# Side-chain substitutions in a minibinder for a MarR family regulator

A lone tryptophan marks the largely helical binding site on the target, a DNA-binding MarR family transcriptional regulator from Pseudomonadota. The starting minibinder had 65 residues arranged in three helices. All structures and outcomes below were computed, with each design judged at its modelled interface, and none was measured.

Target sequence: MSAQEVLAREALKQFRLIFGSARSHFRAVEKACGVSGAQVWVMAVLAERPGLKVSELAEALSIHQSTASNLINKLEKTGLLRRERGKADQRVVRLYLSQAGEAALARAPRPFTGILPYALEQLPVATLRRLIGDLRKVLSHVGEVDETAASKPLSEL

Starting binder: SNNLTKEEAKDILQILWELAMSLRMLAKKTGSEEAKEMRKELKENGREYMKKRGYEEEYDDFMGF

Here is the predicted structure of the unmutated complex.
């Protein structure tokens, strides 16, 4: 077995360990809060910055305002978030965690944004730039796979 | 198969989330436009894949689309 094959197998094993750890983490967050992903991220932002408007929340998350409204609706329906409407302009809505939302977030293990982004954040910028470059090289070979691979959904890779 | 189970869909969403959030962090930390574009493509392609399989609402809830 070539040194290249040994190293490629080691890299694949490292990816499996990363995603396995992420899966365990998301299970724990979901168990504590009943939600995960973007909904928990909304809760985390509001815990730090209560009283944001919908537009400010959307900007903080870098998502469309309609997407933020949908996440807010679901969190409110489950009792984790509450809205307060302005009396002069009912389109002005300020957002807060409910007491239940605060308690749920307090039980959840950190980090709320995910294991991989947290781990990567610990690396020097120079290391991250090299990693981005190396991942681009991997992705260029994914694009070289024949026509049958190009017809498959990305999630099957 | 033609359909994903709810468990399989959840596993896919978790992977997509980890990758999308990693690309967001990389773009913010390094200023990489390539990471920004990769994240956008990942989210859009993932959404289309899940929509075709009847999991659009689950995707939008989990991923913040």
């Amino acid at each position: 077995m070539s040194a290249q094959e040994v190293l490629a197998r080691e890299a694949l094993k490292q990816f499996r360990l990363i995603f396995g750890s992420a899966r365990s983490h998301f299970r724990a967050v979901e168990k504590a809060c009943g939600v995960s992903g973007a909904q928990v991220w909304v809760m985390a932002v509001l815990a730090e910055r209560p009283g944001l408007k919908v537009s400010e929340l959307a900007e903080a998350l870098s998502i469309h305002q309609s997407t933020a409204s949908n996440l807010i609706n679901k969190l409110e329906k489950t009792g984790l978030l509450r809205r307060e409407r302005g009396k002069a302009d009912q389109r002005v809505v300020r957002l807060y965690l409910s007491q239940a939302g605060e308690a749920a977030l307090a039980r959840a293990p950190r980090p709320f944004t995910g294991i991989l982004p947290y781990a990567l954040e610990q690396l020097p910028v120079a290391t991250l730039r090299r990693l981005i470059g190396d991942l681009r090289k991997v992705l260029s070979h994914v694009g070289e796979v024949d026509e049958t691979a190009a017809s498959k959904p990305l999630s099957e890779l | 198969s033609n359909n994903l189970t709810k468990e399989e869909a959840k596993d896919i969403l978790q992977i997509l989330w980890e990758l999308a959030m990693s690309l967001r962090m990389l773009a913010k930390k390094t200023g990489s436009e390539e990471a920004k574009e990769m994240r956008k493509e990942l989210k859009e392609n993932g959404r289309e894949y899940m929509k075709k399989r009847g999991y659009e609402e689950e995707y939008d809830d989990f991923m913040g689309f």

Each variant was built on the current lead, initially the starting binder, and compared with it. Mutations always refer to the binder, and target residues are labelled as such.

## 1. p.Ile12Thr + p.Gln14Asn + p.Met38Trp

On helix 1, Ile12 had no stable partner and Gln14 lay against target Phe26. Met38, on helix 2, grazed target Leu139. Were the binder to take on these mutations, the predicted result would be improved binding, so this became the current lead.

The pose shifted. Thr12 met target Leu154, Asn14 added a hydrogen bond to the target Gly37 backbone, and Trp38 covered target Ile132, Leu135, Arg136 and Leu139. A broad ring plausibly suited that mostly hydrophobic patch, although no mutation was tested alone.

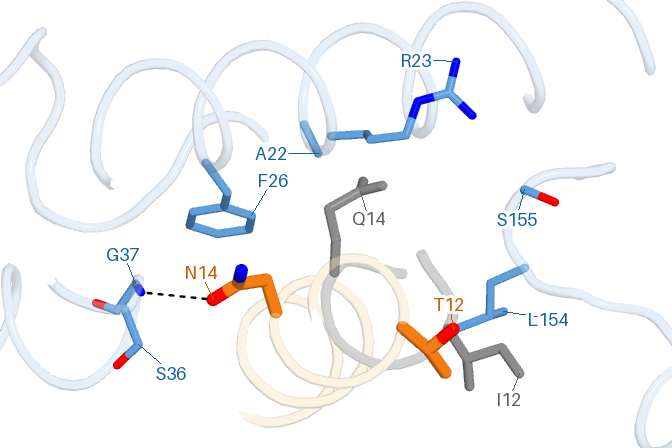
Close-up of p.Gln14Asn + p.Ile12Thr near target Phe26, Gly37 and Leu154, with old side chains gray, new ones orange and target residues blue. Dashes in these pictures mark polar contacts in a single prediction; only those that persist from model to model count as bonds in the text.

## 2. p.Asn14Glu + p.Glu18Ser + p.Arg24His

All three original helix 1 residues hydrogen-bonded to the target backbone: Asn14 at Gly37, Glu18 at Ile115 and Leu116, and Arg24 at Ala60 and Leu61. The mutant was classified as strongly affinity-reducing in the prediction.

Glu14 formed a salt bridge with target Arg27 and His24 rested on target Trp41, but those backbone bonds all disappeared. Ser18 was probably too short to replace glutamate's anchoring.

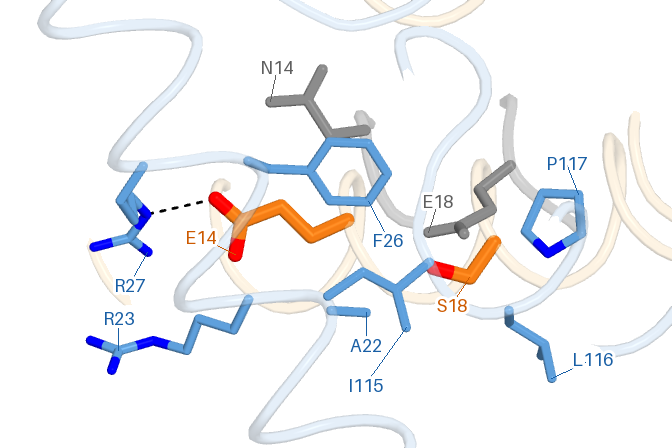
p.Glu18Ser + p.Asn14Glu beside target Phe26, Arg27, Ile115 and Leu116.

## 3. p.Glu18Ile + p.Leu19Pro

Besides its backbone bonds, Glu18 touched target Phe26 and Pro117, while Leu19 leaned on target Phe19. Once these mutations were adopted, the binder was predicted to bind far more loosely.

No reliable pose emerged. Isoleucine's side chain cannot hydrogen-bond and proline tends to break helices, so either could have been responsible.

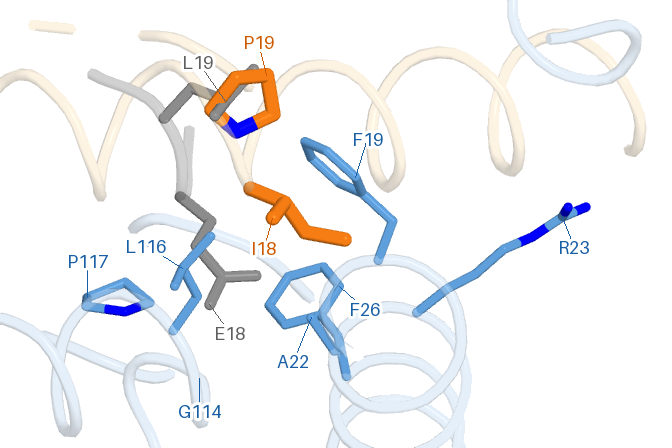
p.Glu18Ile + p.Leu19Pro with target Phe19, Phe26 and Leu116.

## 4. p.Arg24Met + p.Asp61Glu

Arg24 hydrogen-bonded to target Ala60, Leu61 and Ser62, and Asp61, on helix 3, brushed target Lys74. For this variant, modelled binding persisted essentially unchanged, and the current lead stayed.

Met24 rested on target Ser62, to which binder Lys28 gained a hydrogen bond, while Glu61 remained peripheral. The arginine's bonds therefore seemed replaceable.

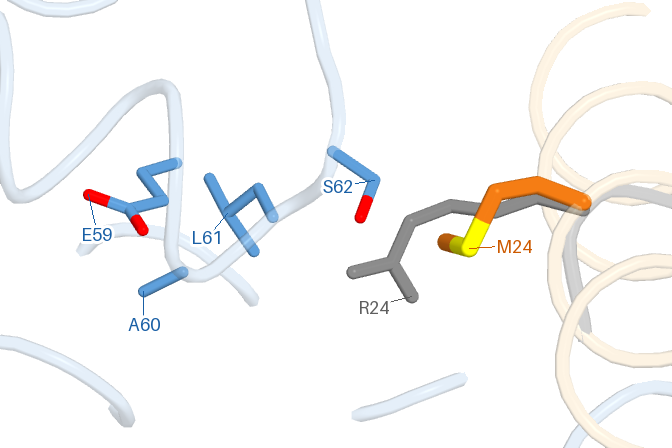
p.Arg24Met beside target Ala60, Leu61 and Ser62.

## 5. p.Thr12Ile + p.Leu16Tyr

Thr12 sat against target Leu154, which Leu16 only skimmed. Were the binder to take on this pair, a loss of binding would be expected.

Neither replacement held a steady contact. Undoing the earlier threonine substitution may have mattered, but its effect was not separated from the tyrosine's.

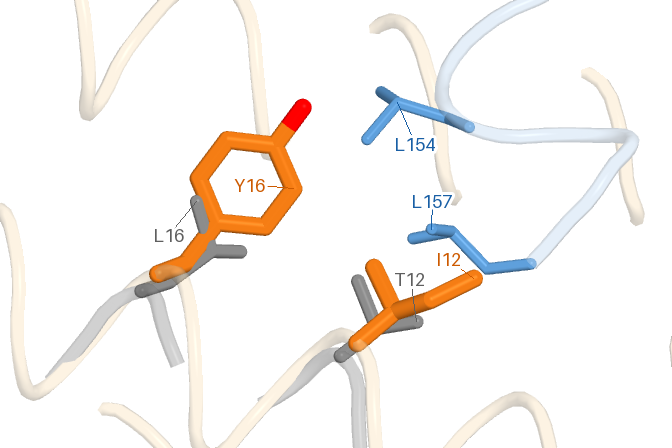
p.Thr12Ile + p.Leu16Tyr near target Leu154 and Leu157.

## 6. p.Thr30Glu + p.Arg39Met

Thr30, late in helix 1, nestled against target Leu128, Arg129 and Ile132. Arg39, on helix 2, hydrogen-bonded to the target Ser62 backbone. The computed classification was sharply affinity-reducing.

The complex could not be modelled with confidence. Placing a carboxylate beside hydrophobic side chains may have been costly, as may removing the arginine's bond.

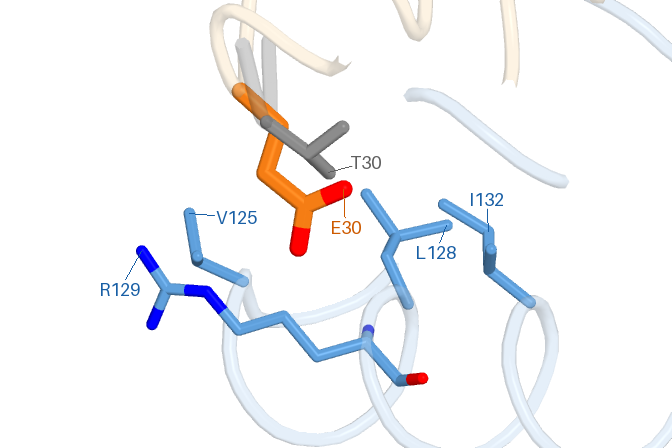
p.Thr30Glu with target Leu128, Arg129 and Ile132.

## 7. p.Leu26Phe + p.Gly64Tyr

Leu26, on helix 1, contacted target Leu120, Leu128 and Ile132. Gly64, in the tail, hydrogen-bonded through its backbone to target Thr67. With both mutations adopted, the modelled binder held the target more loosely.

Tyr64 reached target Ala38, Trp41, Ile63, Thr67 and Leu71, but the pose moved and the binder's Phe26 lacked the contact with target Leu120. The added bulk may have unseated helix 1, outweighing the new packing.

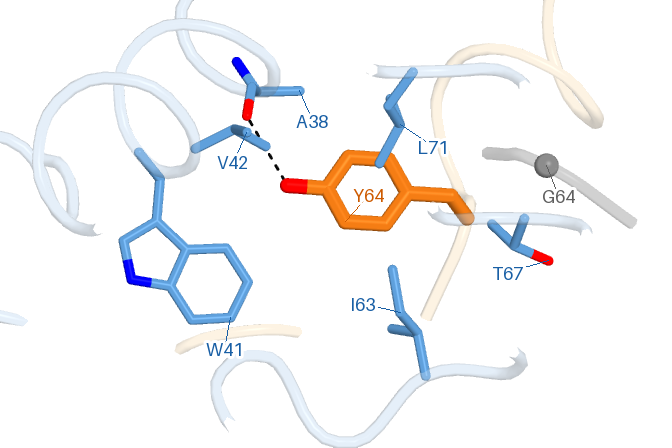
p.Gly64Tyr near target Trp41, Thr67 and Leu71, with the old binder overlaid on the new pose.

## 8. p.Glu7Arg + p.Glu34Asp

Glu7, on helix 1, sat near the like-charged target Glu30, while Glu34, on helix 2, formed a salt bridge with target Arg136. For this variant, predicted binding stayed about the same, leaving the current lead in place.

Arg7 paired with target Glu30 but approached target Arg27, apparently trading one repulsion for another. Asp34 kept the existing bridge.

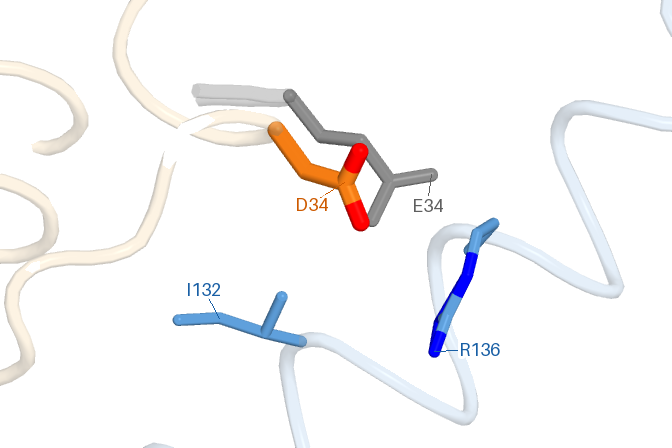
p.Glu34Asp beside target Ile132 and Arg136.

## 9. p.Ser22Asn + p.Lys29Ile

Along helix 1, Ser22 touched target Leu116, and Lys29 lay over target Val125 and Leu128 while hydrogen-bonding to the backbone of target Glu121 and Leu123. Were the binder to take on these changes, the predicted loss of binding would be large.

No dependable pose was found. Asparagine may have crowded the serine's space, and isoleucine could not supply the lysine's bonds.

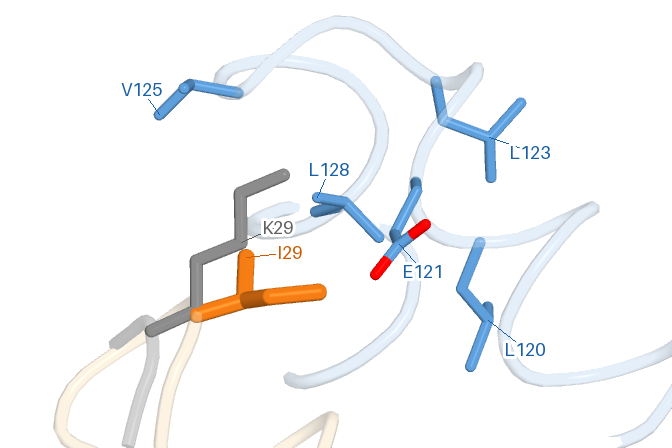
p.Lys29Ile with target Glu121, Leu123, Val125 and Leu128.

## 10. p.Ser32Ala + p.Phe65Tyr

Both residues lay in loops, Ser32 grazing target Ile132 and Phe65 grazing target Ser66 and Thr67. The mutant was classified computationally as affinity-neutral and was not kept.

Both replacements remained marginal, which probably explained the tolerance.

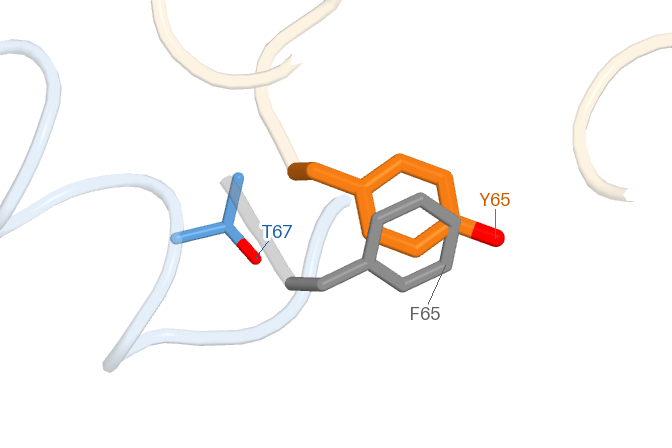
p.Phe65Tyr beside target Thr67.

## 11. p.Met25Ile + p.Gly64Ala

Met25, on helix 1, rested on target Leu120 and Glu121, and Gly64 had its backbone bond to target Thr67. Once this pair was adopted, the binder was predicted to bind more tightly, and it became the current lead.

Ile25 contacted target Pro117 and Glu121, Ala64 met target Leu71, and binder Met21 also reached target Pro117. Compact hydrophobic groups may have improved the fit, even though Asn14 lost its backbone bond. The credit could not be divided.

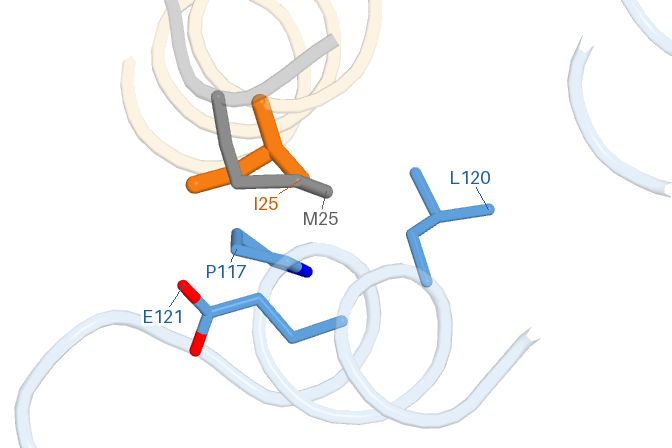
p.Met25Ile with target Pro117, Leu120 and Glu121.

## 12. p.Leu16Val + p.Ser22Tyr

Leu16 now had no consistent partner, while Ser22 still touched target Leu116. For this variant, predicted binding deteriorated severely.

The placement became uncertain. A second failed variant with a larger residue at position 22 suggested limited room there, though valine's weaker helix preference could also have contributed.

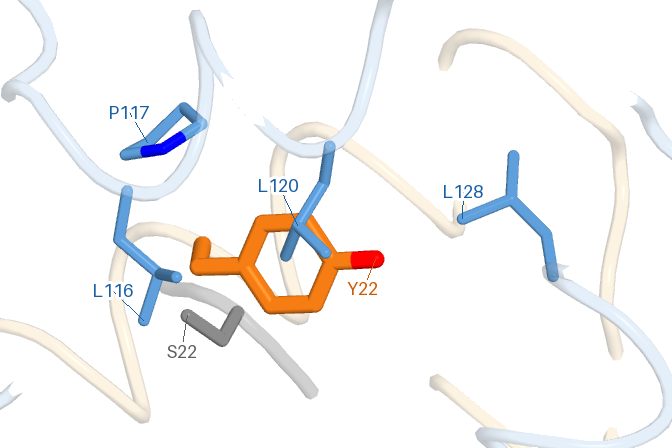
p.Ser22Tyr near target Leu116, Pro117 and Leu120.

## 13. p.Lys29Phe + p.Glu34Leu + p.Phe62Leu

Lys29 bonded to the backbone of target Glu121 and Leu123, and Glu34 paired with target Arg136. Phe62, on helix 3, covered target Ser36 and Gly37 and shared a backbone hydrogen bond with target Ala38. Were the binder to take on all three, a major loss of binding would be expected.

No trustworthy pose resulted. Losing the lysine's amine was again a plausible cause, but was not isolated.

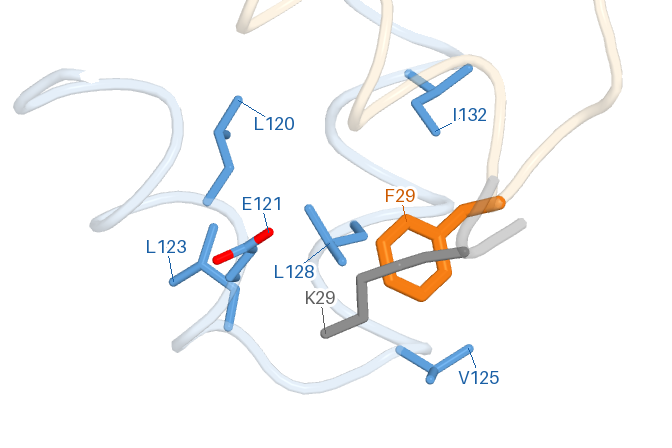
p.Lys29Phe with target Glu121, Leu123 and Leu128.

## 14. p.Arg24Asp + p.Ser32Ala + p.Glu34Ala

Arg24 touched target Trp41 and bonded to target Leu61 and Ser62. Ser32 skimmed target Ile132, and Glu34 paired with target Arg136. The predicted classification was affinity-reducing.

Asp24 kept only the bond to target Ser62, Ala32 settled against target Ile132, and Ala34 hardly reached target Arg136. Since Ala32 and Met24 had been tolerated, suspicion fell on the short, acidic Asp24 or the truncation at position 34.

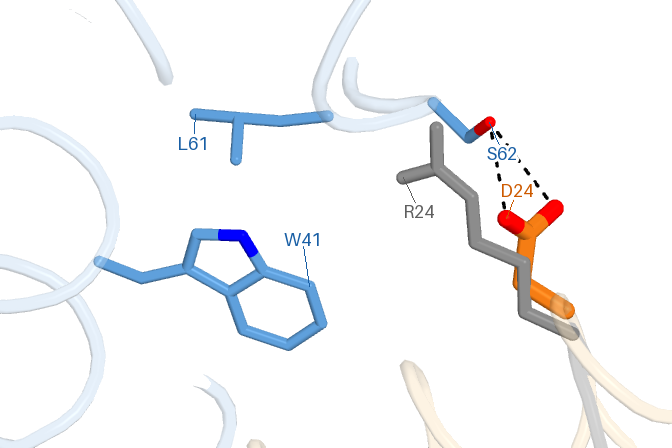
p.Arg24Asp beside target Trp41, Leu61 and Ser62.

## 15. p.Glu8Asp + p.Trp38Tyr

Glu8, on helix 1, had no lasting contact, whereas Trp38 spanned target Ile132, Leu135, Arg136 and Leu139. With these mutations adopted, the binder was computed to bind much more loosely.

Asp8 remained uninvolved, and Tyr38 retained only target Leu139. The smaller, more polar ring probably left too much of the patch uncovered.

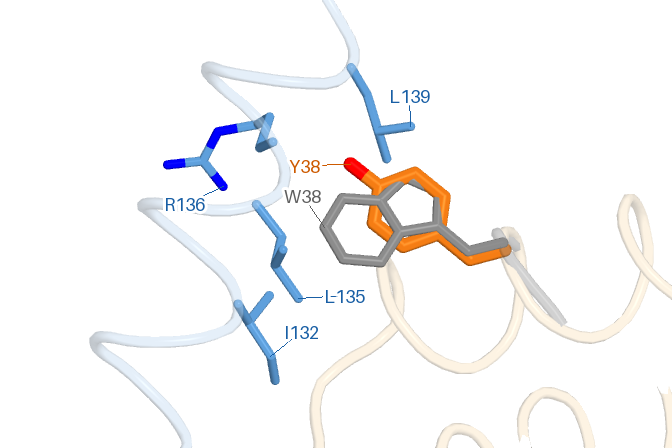
p.Trp38Tyr with target Ile132, Leu135, Arg136 and Leu139.

## 16. p.Ser1Asn + p.Met21Phe

The terminal Ser1 had no steady partner, and Met21, on helix 1, lay against target Trp41 and Pro117. For this variant, modelled binding deteriorated sharply.

Asn1 stayed uninvolved, while Phe21 kept both contacts and added target Thr113. The contacts did not explain the drop, though a rigid ring may have fitted less well than flexible methionine.

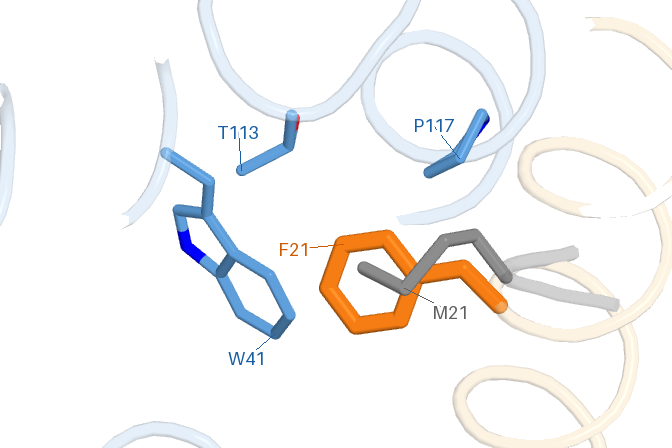
p.Met21Phe with target Trp41, Thr113 and Pro117.

## 17. p.Leu16Tyr + p.Glu34Gln

Leu16 lacked a stable contact, and Glu34 held its salt bridge to target Arg136. Were the binder to take on this pair, the predicted result would be improved binding, making it the current lead.

Tyr16 found no steady partner and Gln34 only brushed target Arg136, so the contacts offered no explanation. The salt bridge appeared dispensable, and the tyrosine's presence here pointed toward p.Thr12Ile as the liability in variant 5.

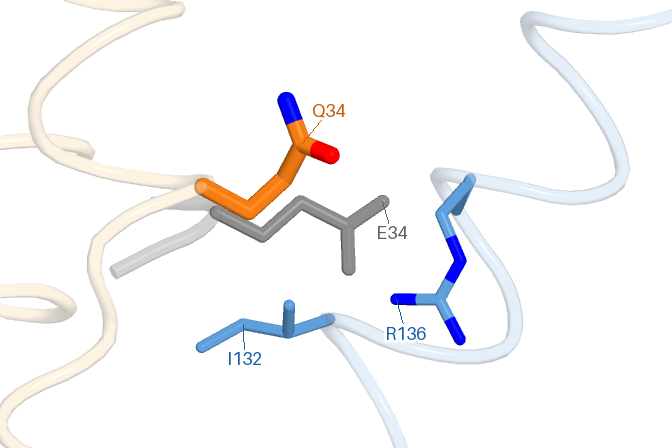
p.Glu34Gln beside target Ile132 and Arg136.

## The final design

Variant 17 was the best overall, with a confidently modelled interface and far better predicted binding than the starting binder. It carried p.Ile12Thr + p.Gln14Asn + p.Leu16Tyr + p.Met25Ile + p.Glu34Gln + p.Met38Trp + p.Gly64Ala.

Final binder: SNNLTKEEAKDTLNIYWELAMSLRILAKKTGSEQAKEWRKELKENGREYMKKRGYEEEYDDFMAF

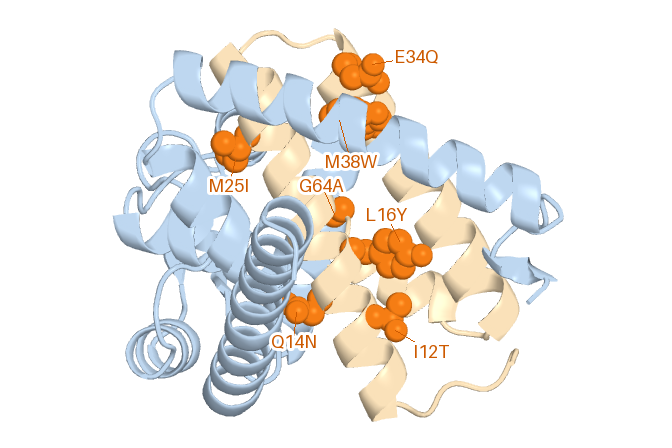
The whole final complex, with the target pale blue, the binder pale orange and side chains that differ from the start as orange spheres.

## What this target wants

The predictions favored a first helix combining hydrophobic packing with hydrogen bonds to the target backbone. Binder Trp17 and Met21 lay against target Trp41, while Ile25, Leu26 and Thr30 covered the target surface from Pro117 to Ile132. Binder Glu18 anchored to target Ile115 and Leu116, and binder Lys29 to target Glu121 and Leu123, jobs that suited long polar side chains.

Beyond that helix, the models preferred tryptophan at binder position 38, over the patch around target Leu135, and a small alanine at 64, beside target Leu71. Binder Phe62 stayed against target Ser36 and Gly37. Peripheral charge pairs seemed less important.

Since mutations came in groups, the cautions remain inferences. The predictions favored avoiding larger residues at binder position 22, aromatic rings at 21, 26 and 64, a smaller ring at 38, acids at 24 and 30, proline within helix 1, and any loss of the backbone bonds made by Glu18 and Lys29.